# Mutating a nanobody against ribosomal protein bL21

The target was bL21, a protein of the large subunit of the bacterial ribosome. Its binding site combined hydrophobic and polar side chains on β-strands and neighbouring loops. All structures and binding outcomes here were computed, not measured.

Target sequence: MYAIVSIGGQQFKVEKERKIFVNRLKAKEGSTVDFDQVLMIDNDGEVKIGTPVIEGAKVTAKVLSHLKGDKVIVFKKKRRKGYRKKNGHRQYLSQIQIENIEG

Starting nanobody: QVQLQESGGGLVQAGGSLRLSCAASGNIYLIIRMGWYRQAPGKERELVASIHDLGSTKYADSVKGRFTISRDNAKNTVYLQMNSLKPEDTAVYYCAARIVTRDRSRGGPLTLSDYWGQGTQVTVSS

Predicted structure:
Amino acid sequence: MYAIVSIGGQQFKVEKERKIFVNRLKAKEGSTVDFDQVLMIDNDGEVKIGTPVIEGAKVTAKVLSHLKGDKVIVFKKKRRKGYRKKNGHRQYLSQIQIENIEG
Amino acid sequence: QVQLQESGGGLVQAGGSLRLSCAASGNIYLIIRMGWYRQAPGKERELVASIHDLGSTKYADSVKGRFTISRDNAKNTVYLQMNSLKPEDTAVYYCAARIVTRDRSRGGPLTLSDYWGQGTQVTVSS
Repeated sequence: MYAIVSIGGQQFKVEKERKIFVNRLKAKEGSTVDFDQVLMIDNDGEVKIGTPVIEGAKVTAKVLSHLKGDKVIVFKKKRRKGYRKKNGHRQYLSQIQIENIEG
Repeated sequence: QVQLQESGGGLVQAGGSLRLSCAASGNIYLIIRMGWYRQAPGKERELVASIHDLGSTKYADSVKGRFTISRDNAKNTVYLQMNSLKPEDTAVYYCAARIVTRDRSRGGPLTLSDYWGQGTQVTVSS
């Protein structure tokens, strides 16, 4: 069983107990959060698709940690000797663990 | 515009082997299931083998132990290895898939549809 869920404007394919990194959440470490923007659930071939979301579905996750991610890689950087982007974009992330998929 | 492209059919002697391939291309968001059906002259189309997105497989009883379905997710391609072929395996083999597509915009609606290939002939001579 897996779902497609929108979290922080990004879509994730999730399964129970899977750990993923999402854009920084406001919830504290150790707390449980619910995500109701569930676009699709596939239960062993029994597929539900939302229009655009599945009414009444939710994904429950535990916030494991908040962390500062590495800079987004710019693939042209190594082509120029001495090229640097000093004020590079950094992503602030939360690691969450999927506890349940309801729908 | 999803398209399924089959290859690998042909004529083979009984006891021989063939490997069928089916590649899915186009505006694909997610493939739920891919597989193979076959239809012999005068018979109904029947499931041969399928593979689900998470890797579970299904086989017709008549091919268990002789046929193996596998998938290359990077290429959106499914393979059917057919061993120990028998004359009764003679049929047109069709690739079939259940595929989720999304309209051109990000965040657009998802649509689930069934797709079929044009079929490839497998003939097993005695």

All three of the nanobody's binding loops (CDRs) initially met the target. In CDR1, Tyr29 hydrogen-bonded to target Gln11, while Leu30 and Ile32 covered target Met40. In CDR2, His52 hydrogen-bonded to target Asp42, and Asp53 formed a salt bridge with target Lys13. CDR3 reached target Gln11, Val47 and Ile49.

Each mutant was made from the running best, at first the starting nanobody. All mutations were in the binder.

## 1. Ile32Trp and His52Asn

Predicted affinity decreased with Ile32Trp and His52Asn. Ile32 had rested against target Met40 and Val47, and His52 against target Asp42 and Asp44. The mutant could not be placed reliably, so crowding by tryptophan and the shorter reach of asparagine were only possible explanations.

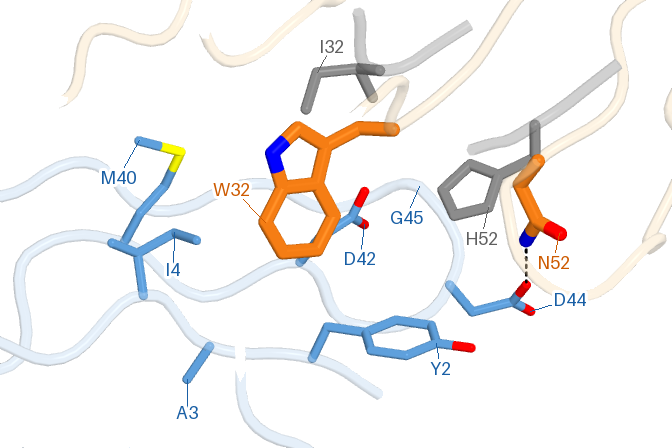
Ile32Trp and His52Asn near target Met40 and Asp42, with old side chains gray, new ones orange and target residues blue. Dashes in these pictures mark polar contacts in a single prediction; only those that persist from model to model count as bonds in the text.

## 2. Val100Leu, Arg102Leu and Arg106Ser

The CDR3 mutations Val100Leu, Arg102Leu and Arg106Ser reduced predicted binding. Val100 had touched target Ile49, Arg102 had hydrogen-bonded to target Gln11, and Arg106 had lacked a stable partner. No dependable pose emerged to show which change mattered.

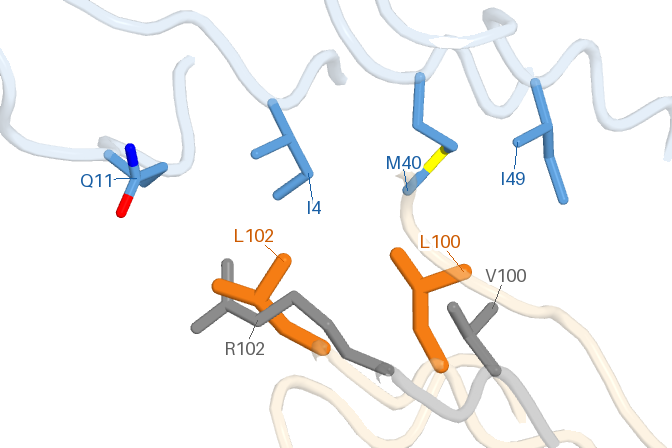
Val100Leu and Arg102Leu near target Gln11 and Ile49.

## 3. Tyr29Pro and Leu110Pro

With Tyr29Pro and Leu110Pro, the nanobody was predicted to bind more weakly. The original residues had contacted target Gln11 and Ile49, respectively. Proline restricts the backbone and may have distorted either loop, but the new arrangement was uncertain.

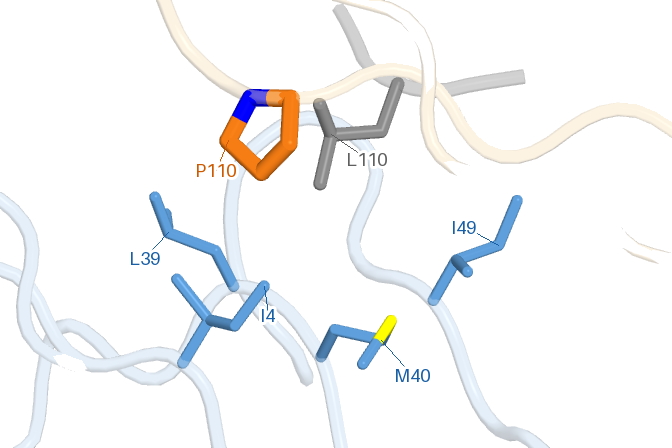
Leu110Pro near target Leu39, Met40 and Ile49.

## 4. Tyr29Phe, Arg102Leu and Arg104Leu

Tyr29Phe, Arg102Leu and Arg104Leu gave a mutant inferior by the score. Neither phenylalanine nor leucine could supply the side-chain hydrogen bonds that Tyr29 and Arg102 had made to target Gln11; Arg104 had held no steady contact. Without a reliable pose, the cause stayed open.

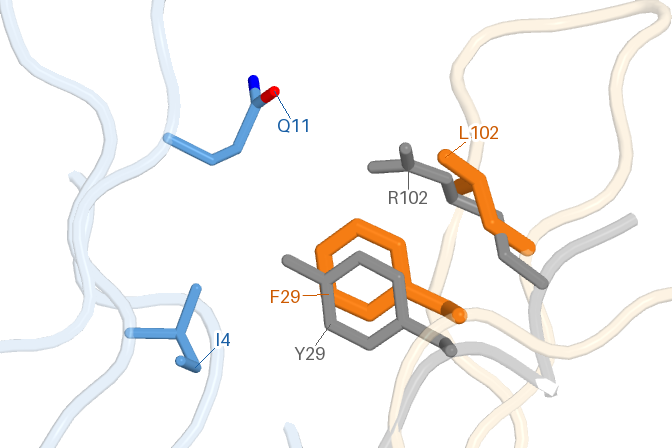
Tyr29Phe and Arg102Leu near target Ile4 and Gln11.

## 5. Tyr29Val and Leu30Thr

Predicted affinity increased greatly with Tyr29Val and Leu30Thr, making this the running best. Position 29 traded its hydrogen bond to target Gln11 for hydrophobic contact with target Ile4. Thr30 kept leucine's contacts with target Tyr2 and Met40 and added a hydrogen bond to Tyr2. With both a methyl and a hydroxyl, threonine plausibly suited this partly polar spot, though neither mutation was tested alone.

Elsewhere, Ile32 exchanged target Met40 for Asp42, Val100 gained target Met40, Leu54 gained target Met1, and Leu110 left target Ile49.

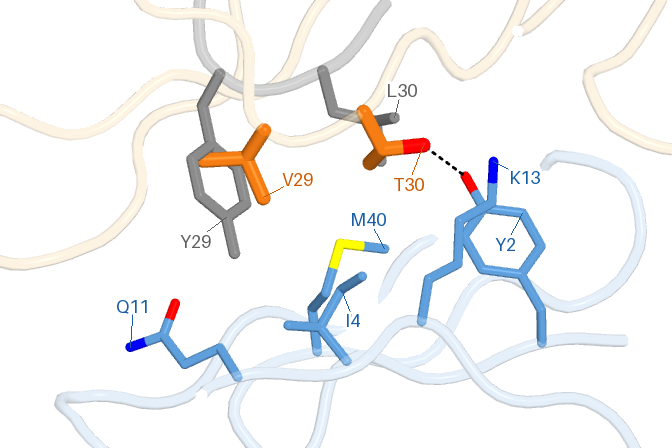
Tyr29Val and Leu30Thr near target Tyr2, Ile4, Gln11 and Met40.

## 6. Thr30Ile and Leu110Ile

Thr30Ile and Leu110Ile sharply reduced predicted binding. Ile30 lay against target Tyr2, Ile4 and Lys13, losing the Tyr2 hydrogen bond and the Met40 contact. Ile110 kept target Leu39 and Met40 and added Ile49, while target Met40 lost binder Val100 and regained Ile32. The added hydrophobic contacts may have been a poor exchange for threonine's hydroxyl.

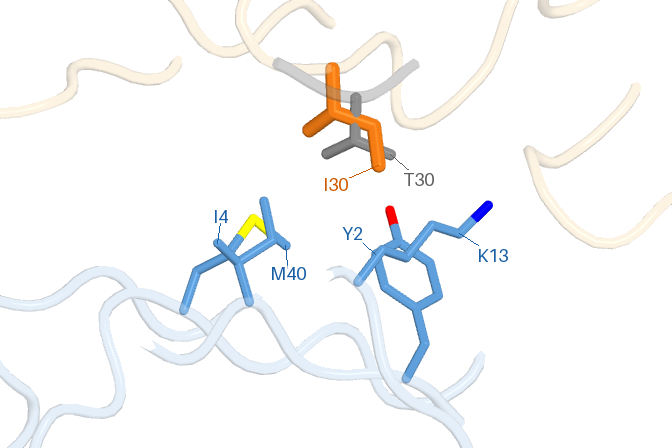
Thr30Ile near target Tyr2, Ile4, Lys13 and Met40.

## 7. Arg102Lys and Leu112Lys

Arg102Lys with Leu112Lys was expected to reduce affinity greatly. Arg102 had bonded to target Gln11, and Leu112 had covered target Val47. The new contacts were unresolved, but a charge beside hydrophobic valine was probably unfavorable.

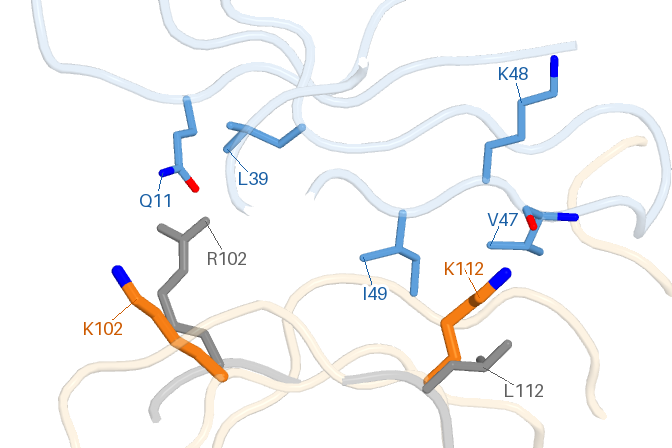
Arg102Lys and Leu112Lys, overlaid on the earlier pose, near target Gln11 and Val47.

## 8. Thr30Ser and Leu54Tyr

The Thr30Ser and Leu54Tyr mutant was predicted to bind far more weakly, and its placement was uncertain. Serine kept the hydroxyl but offered less surface to target Tyr2 and Met40. Tyrosine may have been too bulky where Leu54 had met target Met1 and Tyr2.

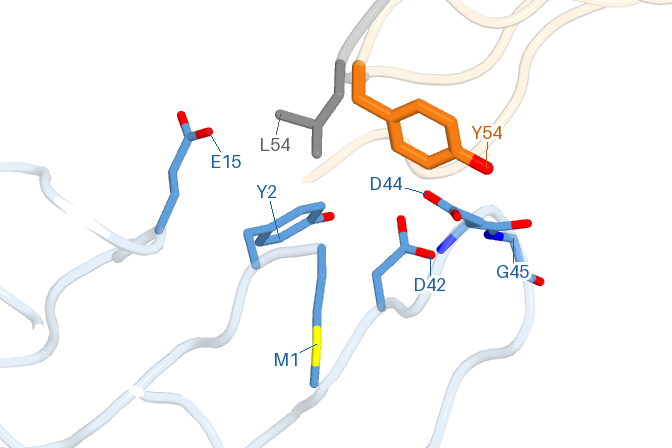
Leu54Tyr near target Met1, Tyr2 and Glu15.

## 9. Arg102Pro, Arg104Tyr and Ser105Ala

Arg102Pro, Arg104Tyr and Ser105Ala improved predicted binding, and all three entered the running best. The hydrogen bond from position 102 to target Gln11 disappeared, Tyr104 only grazed Gln11, and neither Pro102 nor Ala105 had a stable partner.

The benefit may have come indirectly, through loop shape. Pro109 now met target Leu39 and Pro52, while target Met40 regained binder Ile32 and lost Leu110.

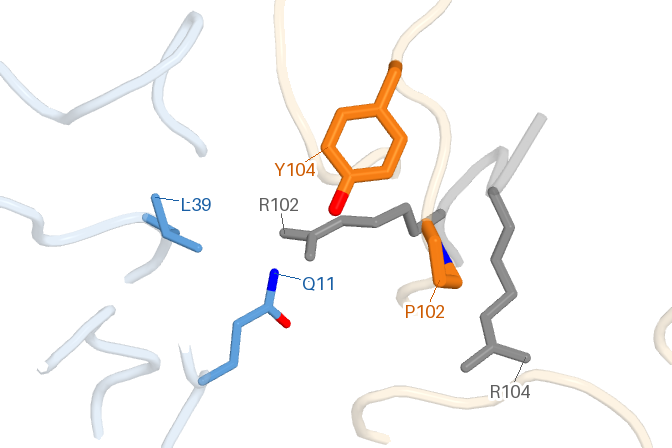
Arg102Pro and Arg104Tyr near target Gln11 and Leu39.

## 10. Asp53Tyr and Leu110Pro

Predicted affinity decreased steeply with Asp53Tyr and Leu110Pro. Tyrosine could not reproduce the salt bridge to target Lys13, and proline replaced a leucine lying on target Ile4 and Leu39. Either could have mattered, as no trustworthy pose distinguished them.

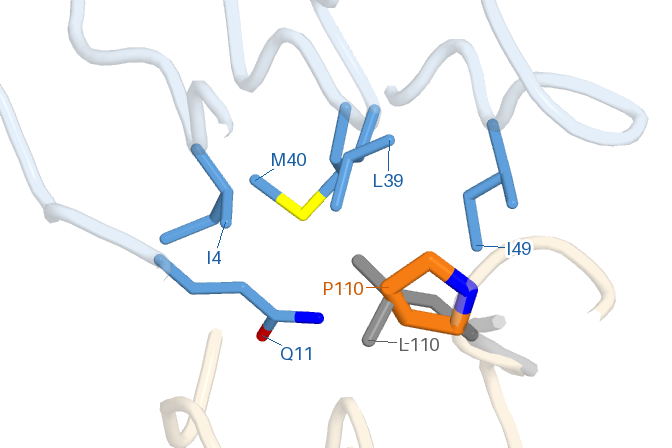
Leu110Pro, overlaid on the earlier pose, near target Ile4 and Leu39.

## 11. Val29Gly, Pro109Arg and Leu112His

Combining Val29Gly, Pro109Arg and Leu112His proved far inferior by the score. The old side chains had made nonpolar contacts with target Ile4, Leu39, Pro52 and Val47. Removing one and making two polar probably eroded that coverage, although the new geometry was unresolved.

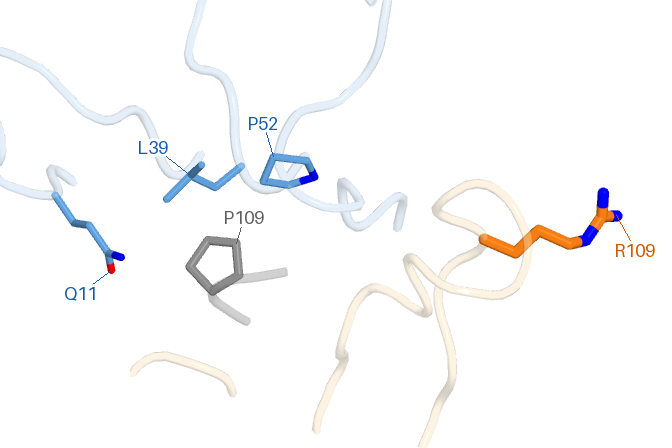
Pro109Arg, overlaid on the earlier pose, near target Leu39 and Pro52.

## 12. Ile31Trp and Val100Ile

Predicted binding was much reduced by Ile31Trp and Val100Ile. Ile31 had only brushed target Tyr2, whereas Val100 had sat against target Met40. Both replacements were larger, suggesting crowding, but no reliable structure confirmed it.

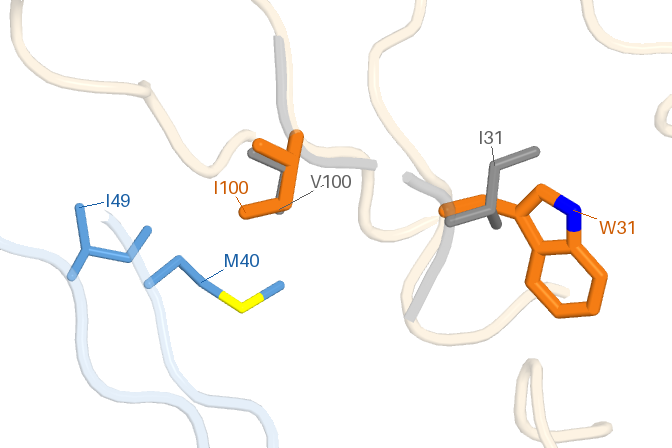
Ile31Trp and Val100Ile with target Met40 and Ile49.

## 13. His52Asn and Val100Trp

His52Asn and Val100Trp caused a large decrease in predicted affinity and left the pose uncertain. His52 had hydrogen-bonded to target Asp42 and the Gly45 backbone while touching Tyr2 and Asp44. Asparagine may not have spanned these partners, and tryptophan may have overfilled the space beside target Met40.

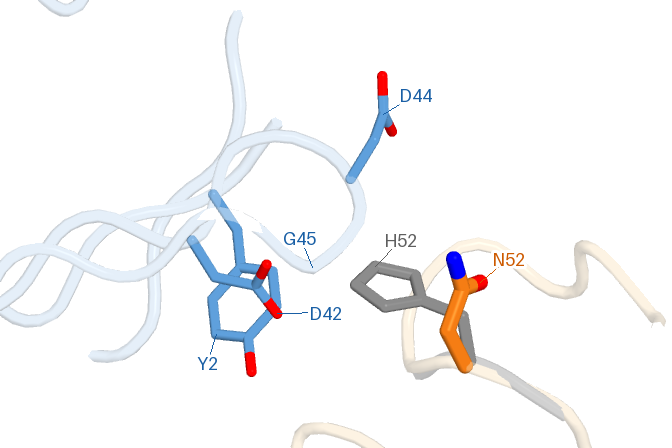
His52Asn, overlaid on the earlier pose, near target Asp42, Asp44 and Gly45.

## 14. Leu54Phe, Val100Asp and Leu110Ile

With Leu54Phe, Val100Asp and Leu110Ile, binding was predicted to be far weaker. The replaced residues had covered target Met1, Tyr2, Met40, Ile4 and Leu39. Burying aspartate against Met40 would be costly, but three simultaneous changes and an unsettled pose prevented assigning blame.

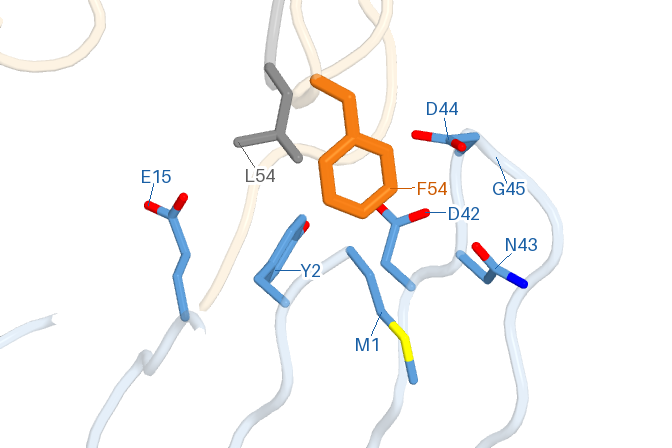
Leu54Phe, overlaid on the earlier pose, near target Met1 and Tyr2.

## 15. Thr30Ser and Ile32Leu

Thr30Ser and Ile32Leu were expected to reduce affinity markedly. Thr30 had fitted against target Tyr2 and Met40, and Ile32 against target Met40, Asp42 and Val47. Both mutations removed a branch at the β-carbon, hinting that shape mattered alongside polarity, though the new contacts were unknown.

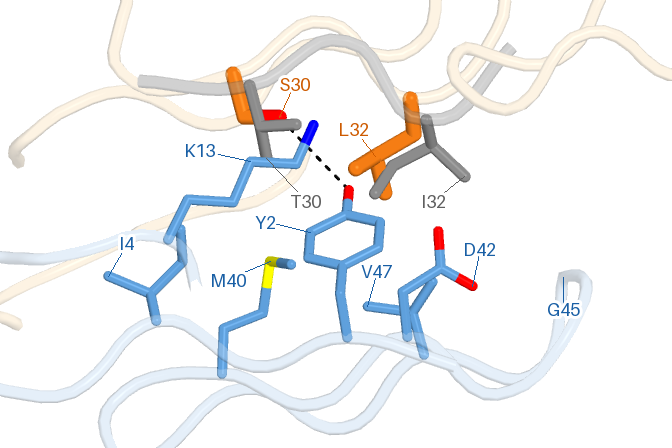
Thr30Ser and Ile32Leu near target Tyr2, Met40 and Val47.

## 16. Asp53Ala and Leu112Thr

The Asp53Ala and Leu112Thr mutant was far inferior by the score and could not be positioned reliably. Alanine removed the charge paired with target Lys13, while threonine offered target Val47 a shorter, more polar partner. Both losses plausibly contributed.

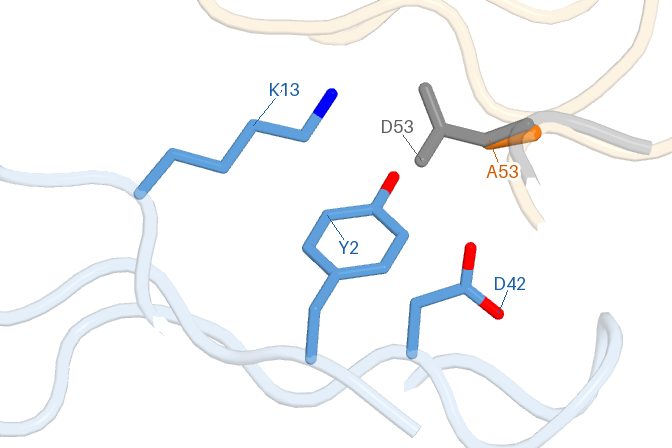
Asp53Ala, overlaid on the earlier pose, near target Tyr2 and Lys13.

## 17. Ile32Leu and Gly108Pro

Ile32Leu and Gly108Pro strongly decreased predicted affinity, with no clear binding geometry. Leucine may have fitted poorly against target Met40 and Val47. Alternatively, proline may have strained the loop where glycine had skimmed target Gly50, Thr51 and Pro52.

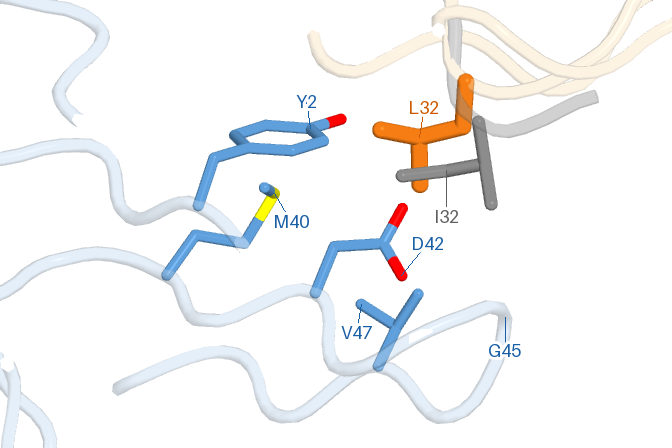
Ile32Leu near target Met40, Asp42 and Val47.

## 18. Tyr104Ser and Gly107Phe

After Tyr104Ser and Gly107Phe, predicted binding was essentially unchanged, and the running best was retained. Position 104 lost its faint contact with target Gln11, and Phe107 merely grazed target Pro52, much as glycine had. Pro109 and Leu110 both left target Leu39, and Leu110 also left target Ile4, so the contacts did not fully explain the tie.

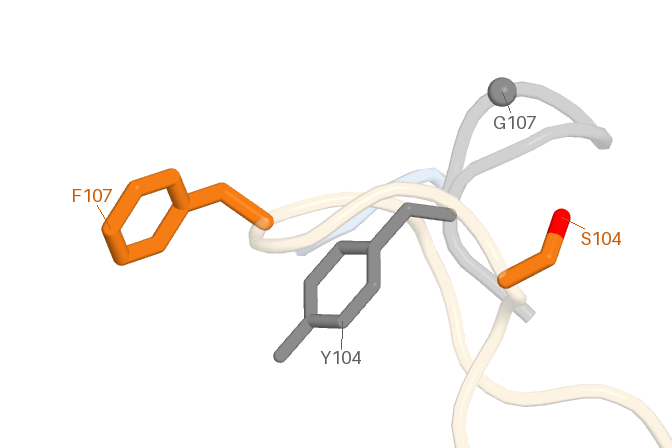
Tyr104Ser and Gly107Phe, with the old binder overlaid on the new pose and no target residue close enough to draw.

## 19. Arg33Asp and Gly108Leu

With Arg33Asp and Gly108Leu, the nanobody was predicted to bind more tightly and became the running best. Leu108 settled against target Thr51, which glycine had only skimmed, and Thr30 gained a hydrogen bond to target Lys13. Neither residue at position 33 contacted the target steadily. The added packing was a plausible cause, but the charge reversal could have helped indirectly.

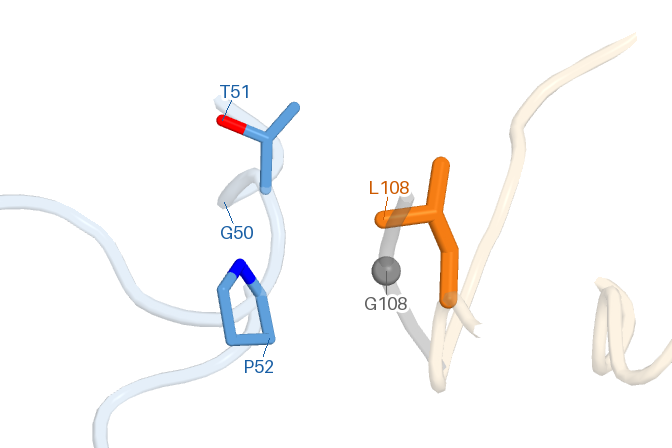
Gly108Leu near target Gly50, Thr51 and Pro52.

## The final design

Mutant 19 was the overall best, with a confidently modelled interface and far higher predicted affinity than the start. It carried Tyr29Val, Leu30Thr, Arg33Asp, Arg102Pro, Arg104Tyr, Ser105Ala and Gly108Leu.

Final sequence: QVQLQESGGGLVQAGGSLRLSCAASGNIVTIIDMGWYRQAPGKERELVASIHDLGSTKYADSVKGRFTISRDNAKNTVYLQMNSLKPEDTAVYYCAARIVTPDYARGLPLTLSDYWGQGTQVTVSS

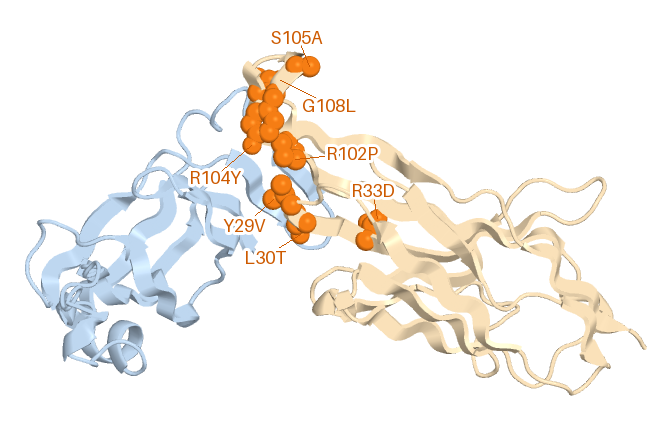
The final complex, with the target pale blue, the binder pale orange and side chains that differ from the start as orange spheres.

## What bL21 wanted from a binder

The predictions favored aliphatic side chains over the target's hydrophobic strands: binder Ile32, Val100 and Leu112 across target Met40 and Val47, and Leu110 on target Ile4 and Leu39. Coverage extended onto the loops, with Leu54 on target Met1, Leu108 on target Thr51 and Pro109 on target Pro52.

They also favored three polar anchors: a β-branched hydroxyl at binder position 30 for target Tyr2 and Lys13, histidine at 52 for target Asp42 and Gly45, and an acid at 53 for target Lys13. Hydrogen bonds to target Gln11 were dispensable, and binder positions 102, 104, 105 and 107 tolerated some change.

Because mutations always came in groups, individual preferences remained inferences. With that caution, the predictions favored avoiding charge against the hydrophobic patch, aromatic bulk at binder positions 32, 54 and 100, loss of a polar anchor, and even conservative replacements of Thr30 or Ile32.